The starting design is a nanobody that lays its CDR3 across a mostly helical face of an SRA1/Sec31 domain-containing protein from Allomyces macrogynus. All structures and outcomes here are computed, and none has been confirmed by experiment.

Target: MTIPGWNDPNAAIFHAHLDDTADAAQDQVHARLAAVVDKVKAAPPAGLNTRIIADSEKRLQDVLQRLHTHALPTPLAAQIALVLDAYEAQNADETARQLQTLSTSFVDESRWIVGLRRLLAA

Starting nanobody: QVQLQESGGGLVQAGGSLRLSCAASERTSSLKIVGWFRQGPGKEREFAAAIRLSGGTTYYADSVKGRFTISRDNDKNTVYLQMNSLKPDDTAVYYCAAEQVYIGSLVYSRDQYFYWGQGTQVTVSS

Numbering runs sequentially along each chain, not by an antibody scheme. The binder's Glu99 forms a salt bridge with target Arg118, its Ile103 lies against target Ile113, Val114 and Arg117, and its Phe114 sits among target Arg51, Ile52, Asp55 and Arg118. Outside CDR3, binder Gln1 rests on target Arg51.

## Mutant 1: Tyr115

Swapping the binder's tyrosine 115 to phenylalanine is predicted to destabilize the complex greatly. The new ring sits closer against target Asn49 and Ile52, which the tyrosine only grazes. Elsewhere, however, the backbone hydrogen bond of binder Asp111 moves from target Arg59 to Arg118, and packing on target Ser110 and Arg117 is lost. That rearrangement may outweigh the local gain, and the starting sequence remains the working design.

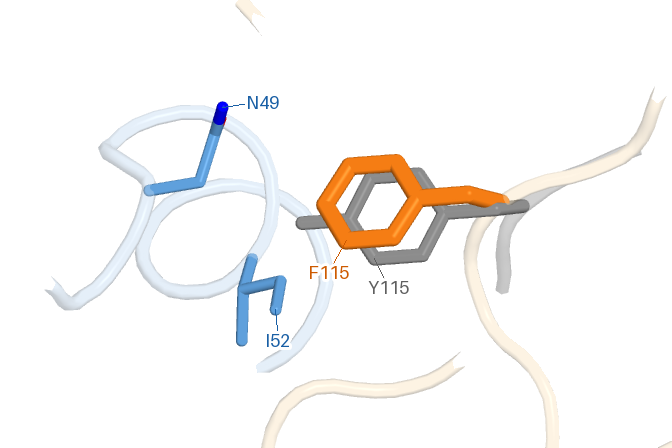
Tyrosine 115 (old side chain, gray) to phenylalanine (new, orange), beside target Asn49 and Ile52 (blue). In every panel, a dashed line is a polar contact in that particular model; a bond that most other predictions lack is treated as absent in the text.

## Mutant 2: Tyr102

Changing binder tyrosine 102 to phenylalanine is predicted to be beneficial, and this becomes the working design. The backbone hydrogen bond to target Arg117 gives way to a light touch, while neighbouring binder Val101 gains packing on target Val114. These contacts do not clearly explain why removing the hydroxyl helps.

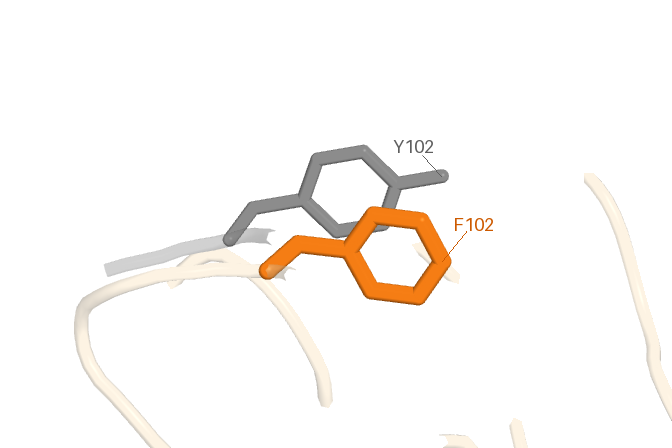
Tyrosine 102 to phenylalanine, with no target residue near enough to draw.

## Mutant 3: Phe114

The swap of binder phenylalanine 114 to arginine comes out far behind in the prediction. The ring lies against target Arg51, Ile52 and Asp55, whereas the mutant cannot be placed reliably. Arginine might in principle pair with that aspartate, but a flexible, charged chain is probably a poor substitute for flat, nonpolar packing.

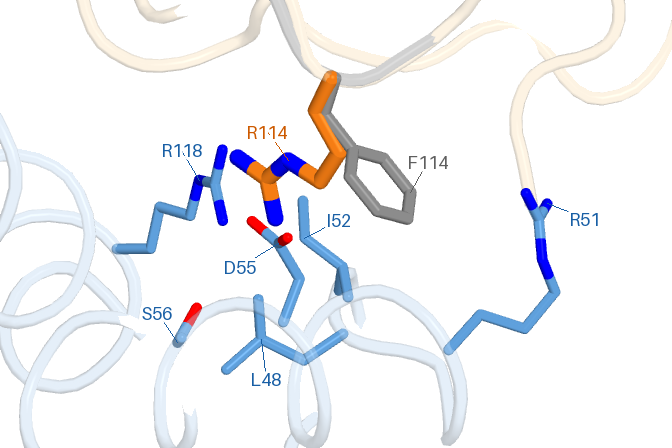
Phenylalanine 114 to arginine, overlaid on the earlier pose near target Arg51, Ile52 and Asp55.

## Mutant 4: Ile103

Taking binder isoleucine 103 to phenylalanine is predicted to stabilize the complex, and the swap is kept. The ring retains target Ile113, Val114 and Arg117 and also reaches Leu99 and Ser103, suggesting that it covers this largely nonpolar patch more fully. Among the accompanying adjustments, binder Ser105 moves its hydrogen bond from target Ser110 to Ser103, and binder Asp111 loses a salt bridge to target Arg111.

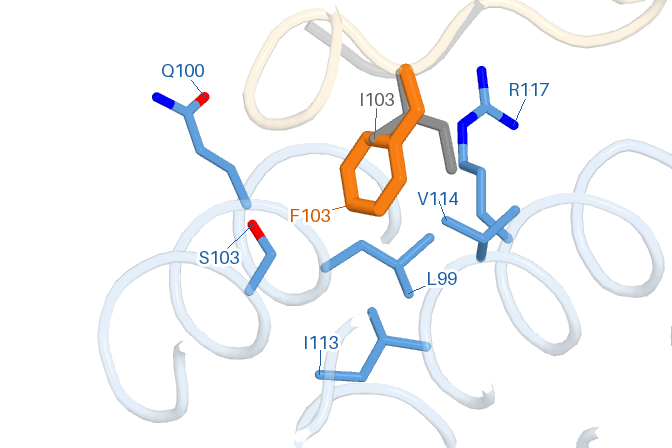
Isoleucine 103 to phenylalanine, with the old binder overlaid on the new pose near target Leu99, Ile113 and Arg117.

## Mutant 5: Phe114

Binder phenylalanine 114 to proline is predicted to be strongly deleterious, leaving no dependable pose. Proline has little reach toward target Arg51, Ile52 and Asp55, and it also constrains the backbone. Either could account for the loss.

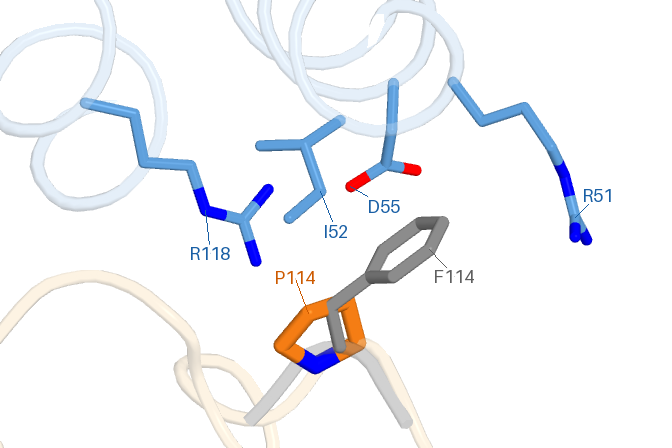
Phenylalanine 114 to proline, overlaid on the earlier pose near target Arg51, Ile52 and Asp55.

## Mutant 6: Phe114

Swapping binder phenylalanine 114 to asparagine puts the mutant far behind in the prediction, with its placement uncertain. A small polar amide replaces the ring on target Ile52 and its neighbours. Since arginine, proline and asparagine differ so much, the missing ring is the likeliest common cause.

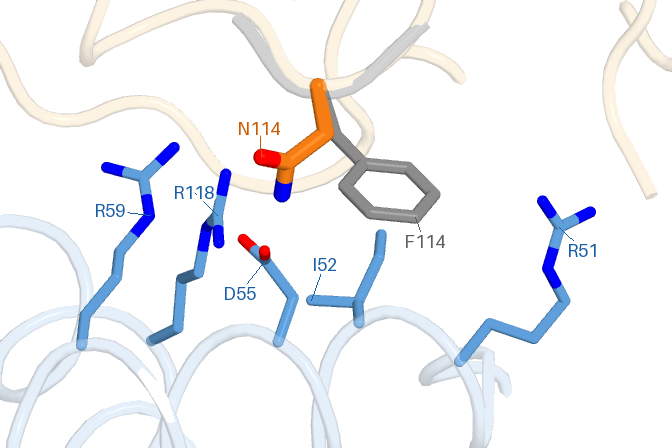
Phenylalanine 114 to asparagine, overlaid on the earlier pose near target Ile52, Asp55 and Arg59.

## Mutant 7: Asp111 and Phe114

Together, the binder swaps aspartate 111 to glycine and phenylalanine 114 to serine are predicted to destabilize the complex severely. In the working design, the aspartate hydrogen-bonds to target Ser110, has a backbone hydrogen bond with Arg59 and leans on Arg111. With both its side chain and the ring removed, no convincing pose emerges, and the blame cannot be divided.

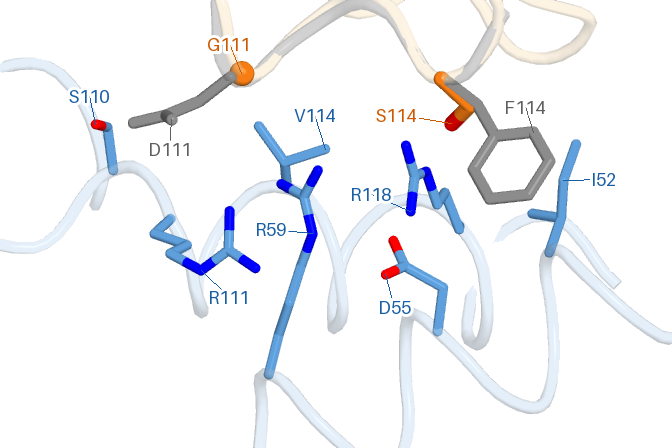
Aspartate 111 to glycine and phenylalanine 114 to serine, overlaid on the earlier pose near target Ile52, Arg59 and Arg111.

## Mutant 8: Phe102

Changing binder phenylalanine 102 to arginine is predicted to be highly deleterious. The working design again has the backbone hydrogen bond from this position to target Arg117, while the mutant has no trustworthy pose. A backbone contact says little about side-chain preference, though added positive charge may suit this arginine-rich face poorly.

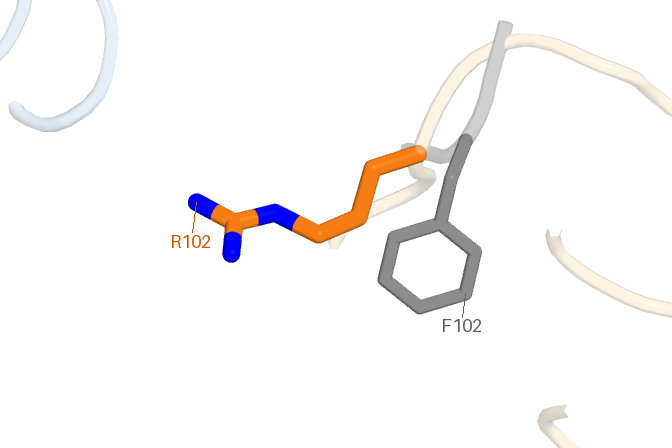
Phenylalanine 102 to arginine, with no target residue near enough to draw.

## Mutant 9: Ser105

Binder serine 105 to alanine is predicted to be about neutral, so the working design keeps serine. The hydrogen bond to target Ser103 disappears, and alanine only brushes target Gln100 and Ser103. Meanwhile binder Phe103 gains contact with that glutamine. The bond seems either to be worth little or to be offset by the new packing.

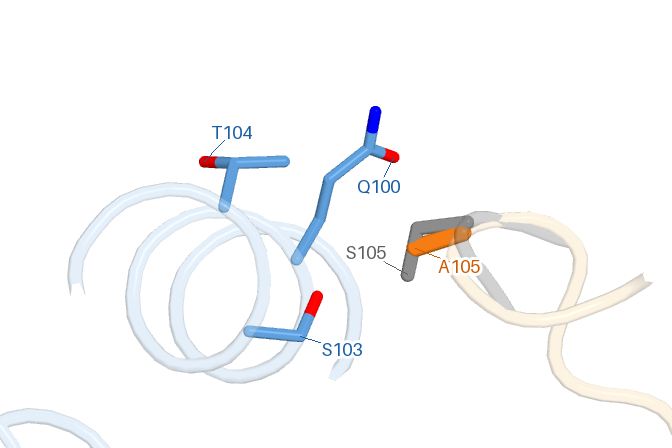
Serine 105 to alanine, beside target Gln100, Ser103 and Thr104.

## Mutant 10: Phe103 and Phe114

Pairing phenylalanine 103 to tyrosine with phenylalanine 114 to isoleucine leaves the binder far behind in the prediction, without a reliable pose. One swap brings a hydroxyl toward target Leu99 and Ile113, and the other replaces the ring on target Ile52 with a branched chain. The sensitivity of binder position 114 makes it a suspect, but neither swap is tested alone.

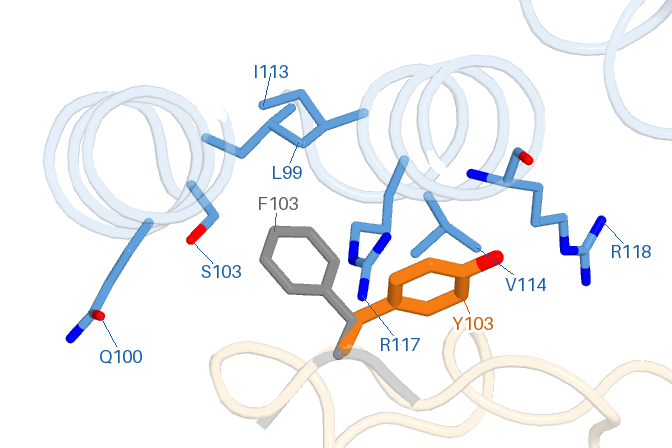
Phenylalanine 103 to tyrosine, overlaid on the earlier pose near target Leu99, Ile113 and Arg117.

## Mutant 11: Gln112 and Phe114

A large destabilization is predicted when binder glutamine 112 to leucine accompanies phenylalanine 114 to histidine. The glutamine only skims target Val114 and Arg118, so it has little contact to lose. Histidine offers target Ile52 a smaller, more polar ring, which may be the trouble, but the mutant's placement is too uncertain to show it.

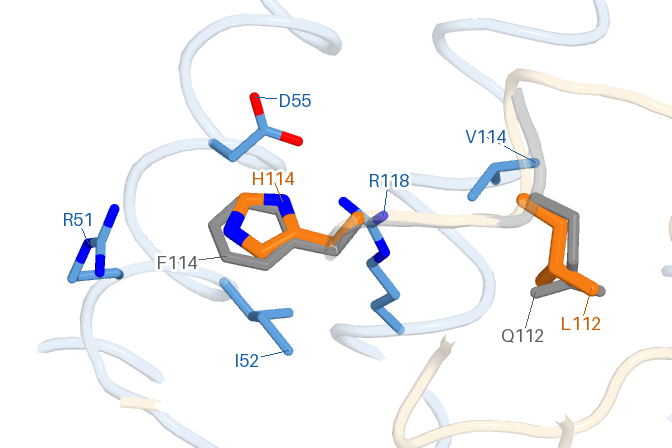
Glutamine 112 to leucine and phenylalanine 114 to histidine, overlaid on the earlier pose near target Ile52, Val114 and Arg118.

## Mutant 12: Asp111

Swapping binder aspartate 111 to histidine is predicted to destabilize the complex sharply, and no credible pose remains. The aspartate bonds to target Ser110 and sits by target Arg59 and Arg111. A compact acid plausibly suits that positive setting better than a bulkier, mostly neutral ring.

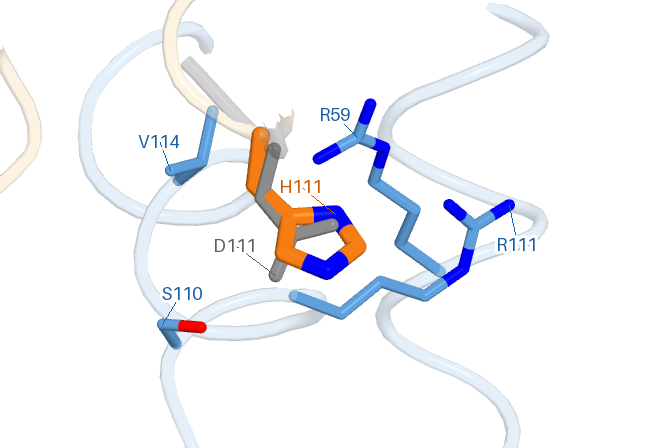
Aspartate 111 to histidine, overlaid on the earlier pose near target Arg59, Ser110 and Arg111.

## Mutant 13: Glu99

Binder glutamate 99 to isoleucine comes out far behind in the prediction. Isoleucine cannot make the salt bridge to target Arg118, and the nanobody loses its well-defined placement, which suggests that this charge pair anchors the loop.

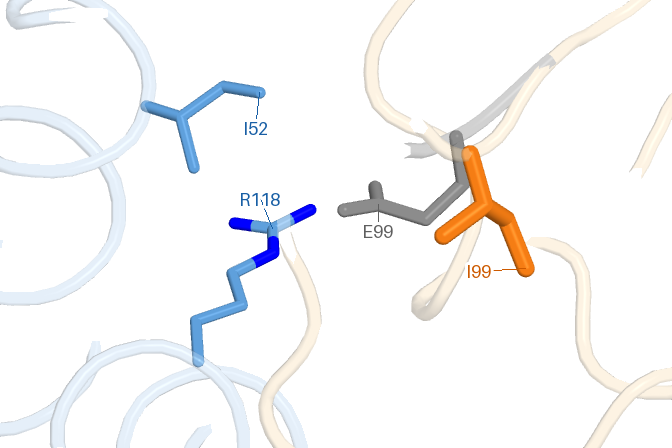
Glutamate 99 to isoleucine, overlaid on the earlier pose near target Ile52 and Arg118.

## Mutant 14: Gln100

Shortening binder glutamine 100 to asparagine is predicted to be strongly deleterious. Glutamine hydrogen-bonds to the target backbone at Gly47 and Asn49 and rests against Leu48 and Ile52. Asparagine bonds to target Arg117 instead, in a shifted pose where binder Phe102 loses its backbone bond and binder Phe103 leaves target Leu99. The extra methylene probably lets the amide reach the target loop.

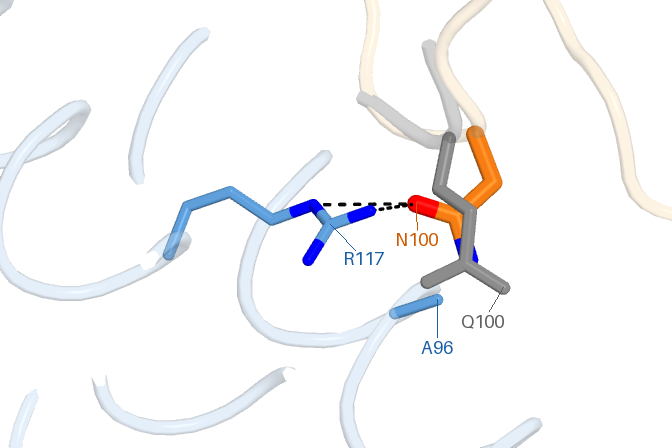
Glutamine 100 to asparagine, with the old binder overlaid on the new pose near target Ala96 and Arg117.

## Mutant 15: Ser54 and Gln112

Combining binder serine 54 to threonine with glutamine 112 to leucine comes out ahead in the prediction, and both swaps enter the working design. Leucine settles against target Val114, a nonpolar match where glutamine hardly makes contact. Position 54, in CDR2, has no consistent target contact before or after. The leucine thus supplies the visible difference, but its share of the gain is not isolated.

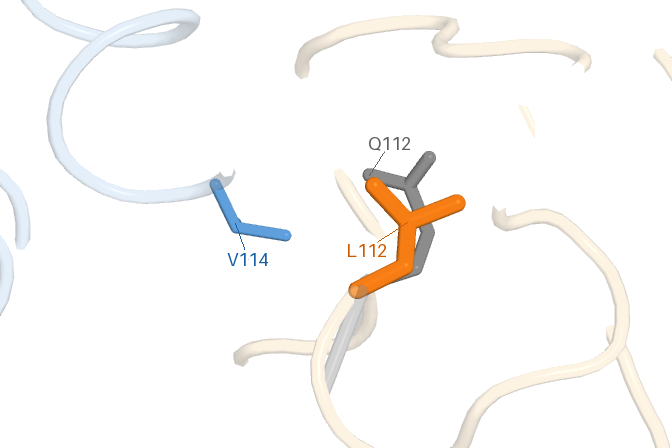
Glutamine 112 to leucine, beside target Val114.

## Mutant 16: Phe114 and Tyr115

Taking binder phenylalanine 114 to tryptophan and tyrosine 115 to tryptophan is predicted to destabilize the complex greatly. Trp114 keeps the old ring's partners and adds target Arg118. Trp115 stays on target Ile52 but loses the tyrosine's hydrogen bond to target Asn49, and binder Gln100 slips off Ile52. The larger rings may crowd this corner, though either could be responsible.

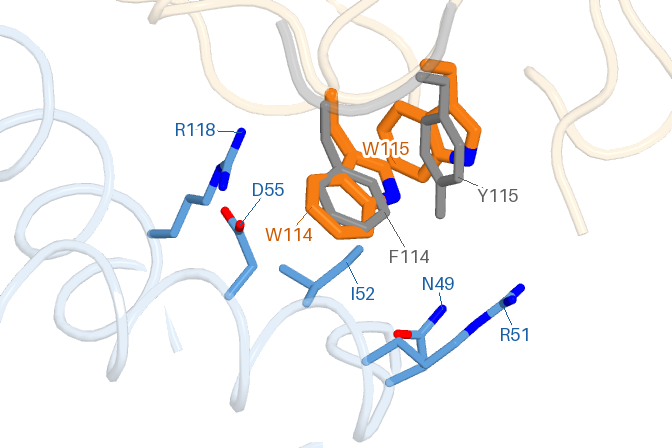
Phenylalanine 114 and tyrosine 115 to tryptophan, beside target Asn49, Ile52 and Arg118.

## The final design and what the target wants

The best design carries Thr54, Phe102, Phe103 and Leu112, and comes out far ahead of the start in the prediction, with a confidently modelled interface.

Final nanobody: QVQLQESGGGLVQAGGSLRLSCAASERTSSLKIVGWFRQGPGKEREFAAAIRLTGGTTYYADSVKGRFTISRDNDKNTVYLQMNSLKPDDTAVYYCAAEQVFFGSLVYSRDLYFYWGQGTQVTVSS

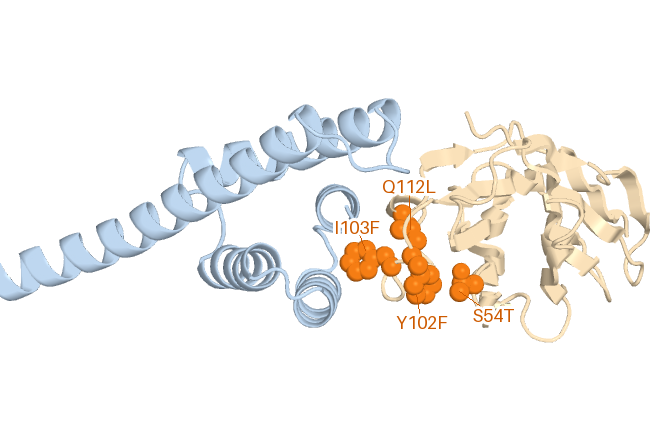
The final complex, with the target pale blue, the binder pale orange and the changed side chains as orange spheres.

The predictions favor a CDR3 that brings acids to the target's arginines and nonpolar side chains to the patches between them. Binder Glu99 pairs with target Arg118, and binder Asp111 sits by target Arg59 and Arg111. Phenylalanine is favored at binder position 103, spanning target Leu99 and Ile113, and at binder position 114, against target Ile52. It is also preferred at 102, for less clear reasons. Binder Leu112 suits target Val114, though its predicted benefit appears only alongside Thr54.

At the target loop from Gly47 to Asn49, the predictions favor the full reach of binder Gln100 and the hydroxyl of binder Tyr115. Elsewhere, binder position 105 tolerates serine or alanine. They argue against replacing either acid, putting arginine at binder position 102, enlarging 114 and 115 together, and trading the binder's Phe114 for a small, polar or charged residue.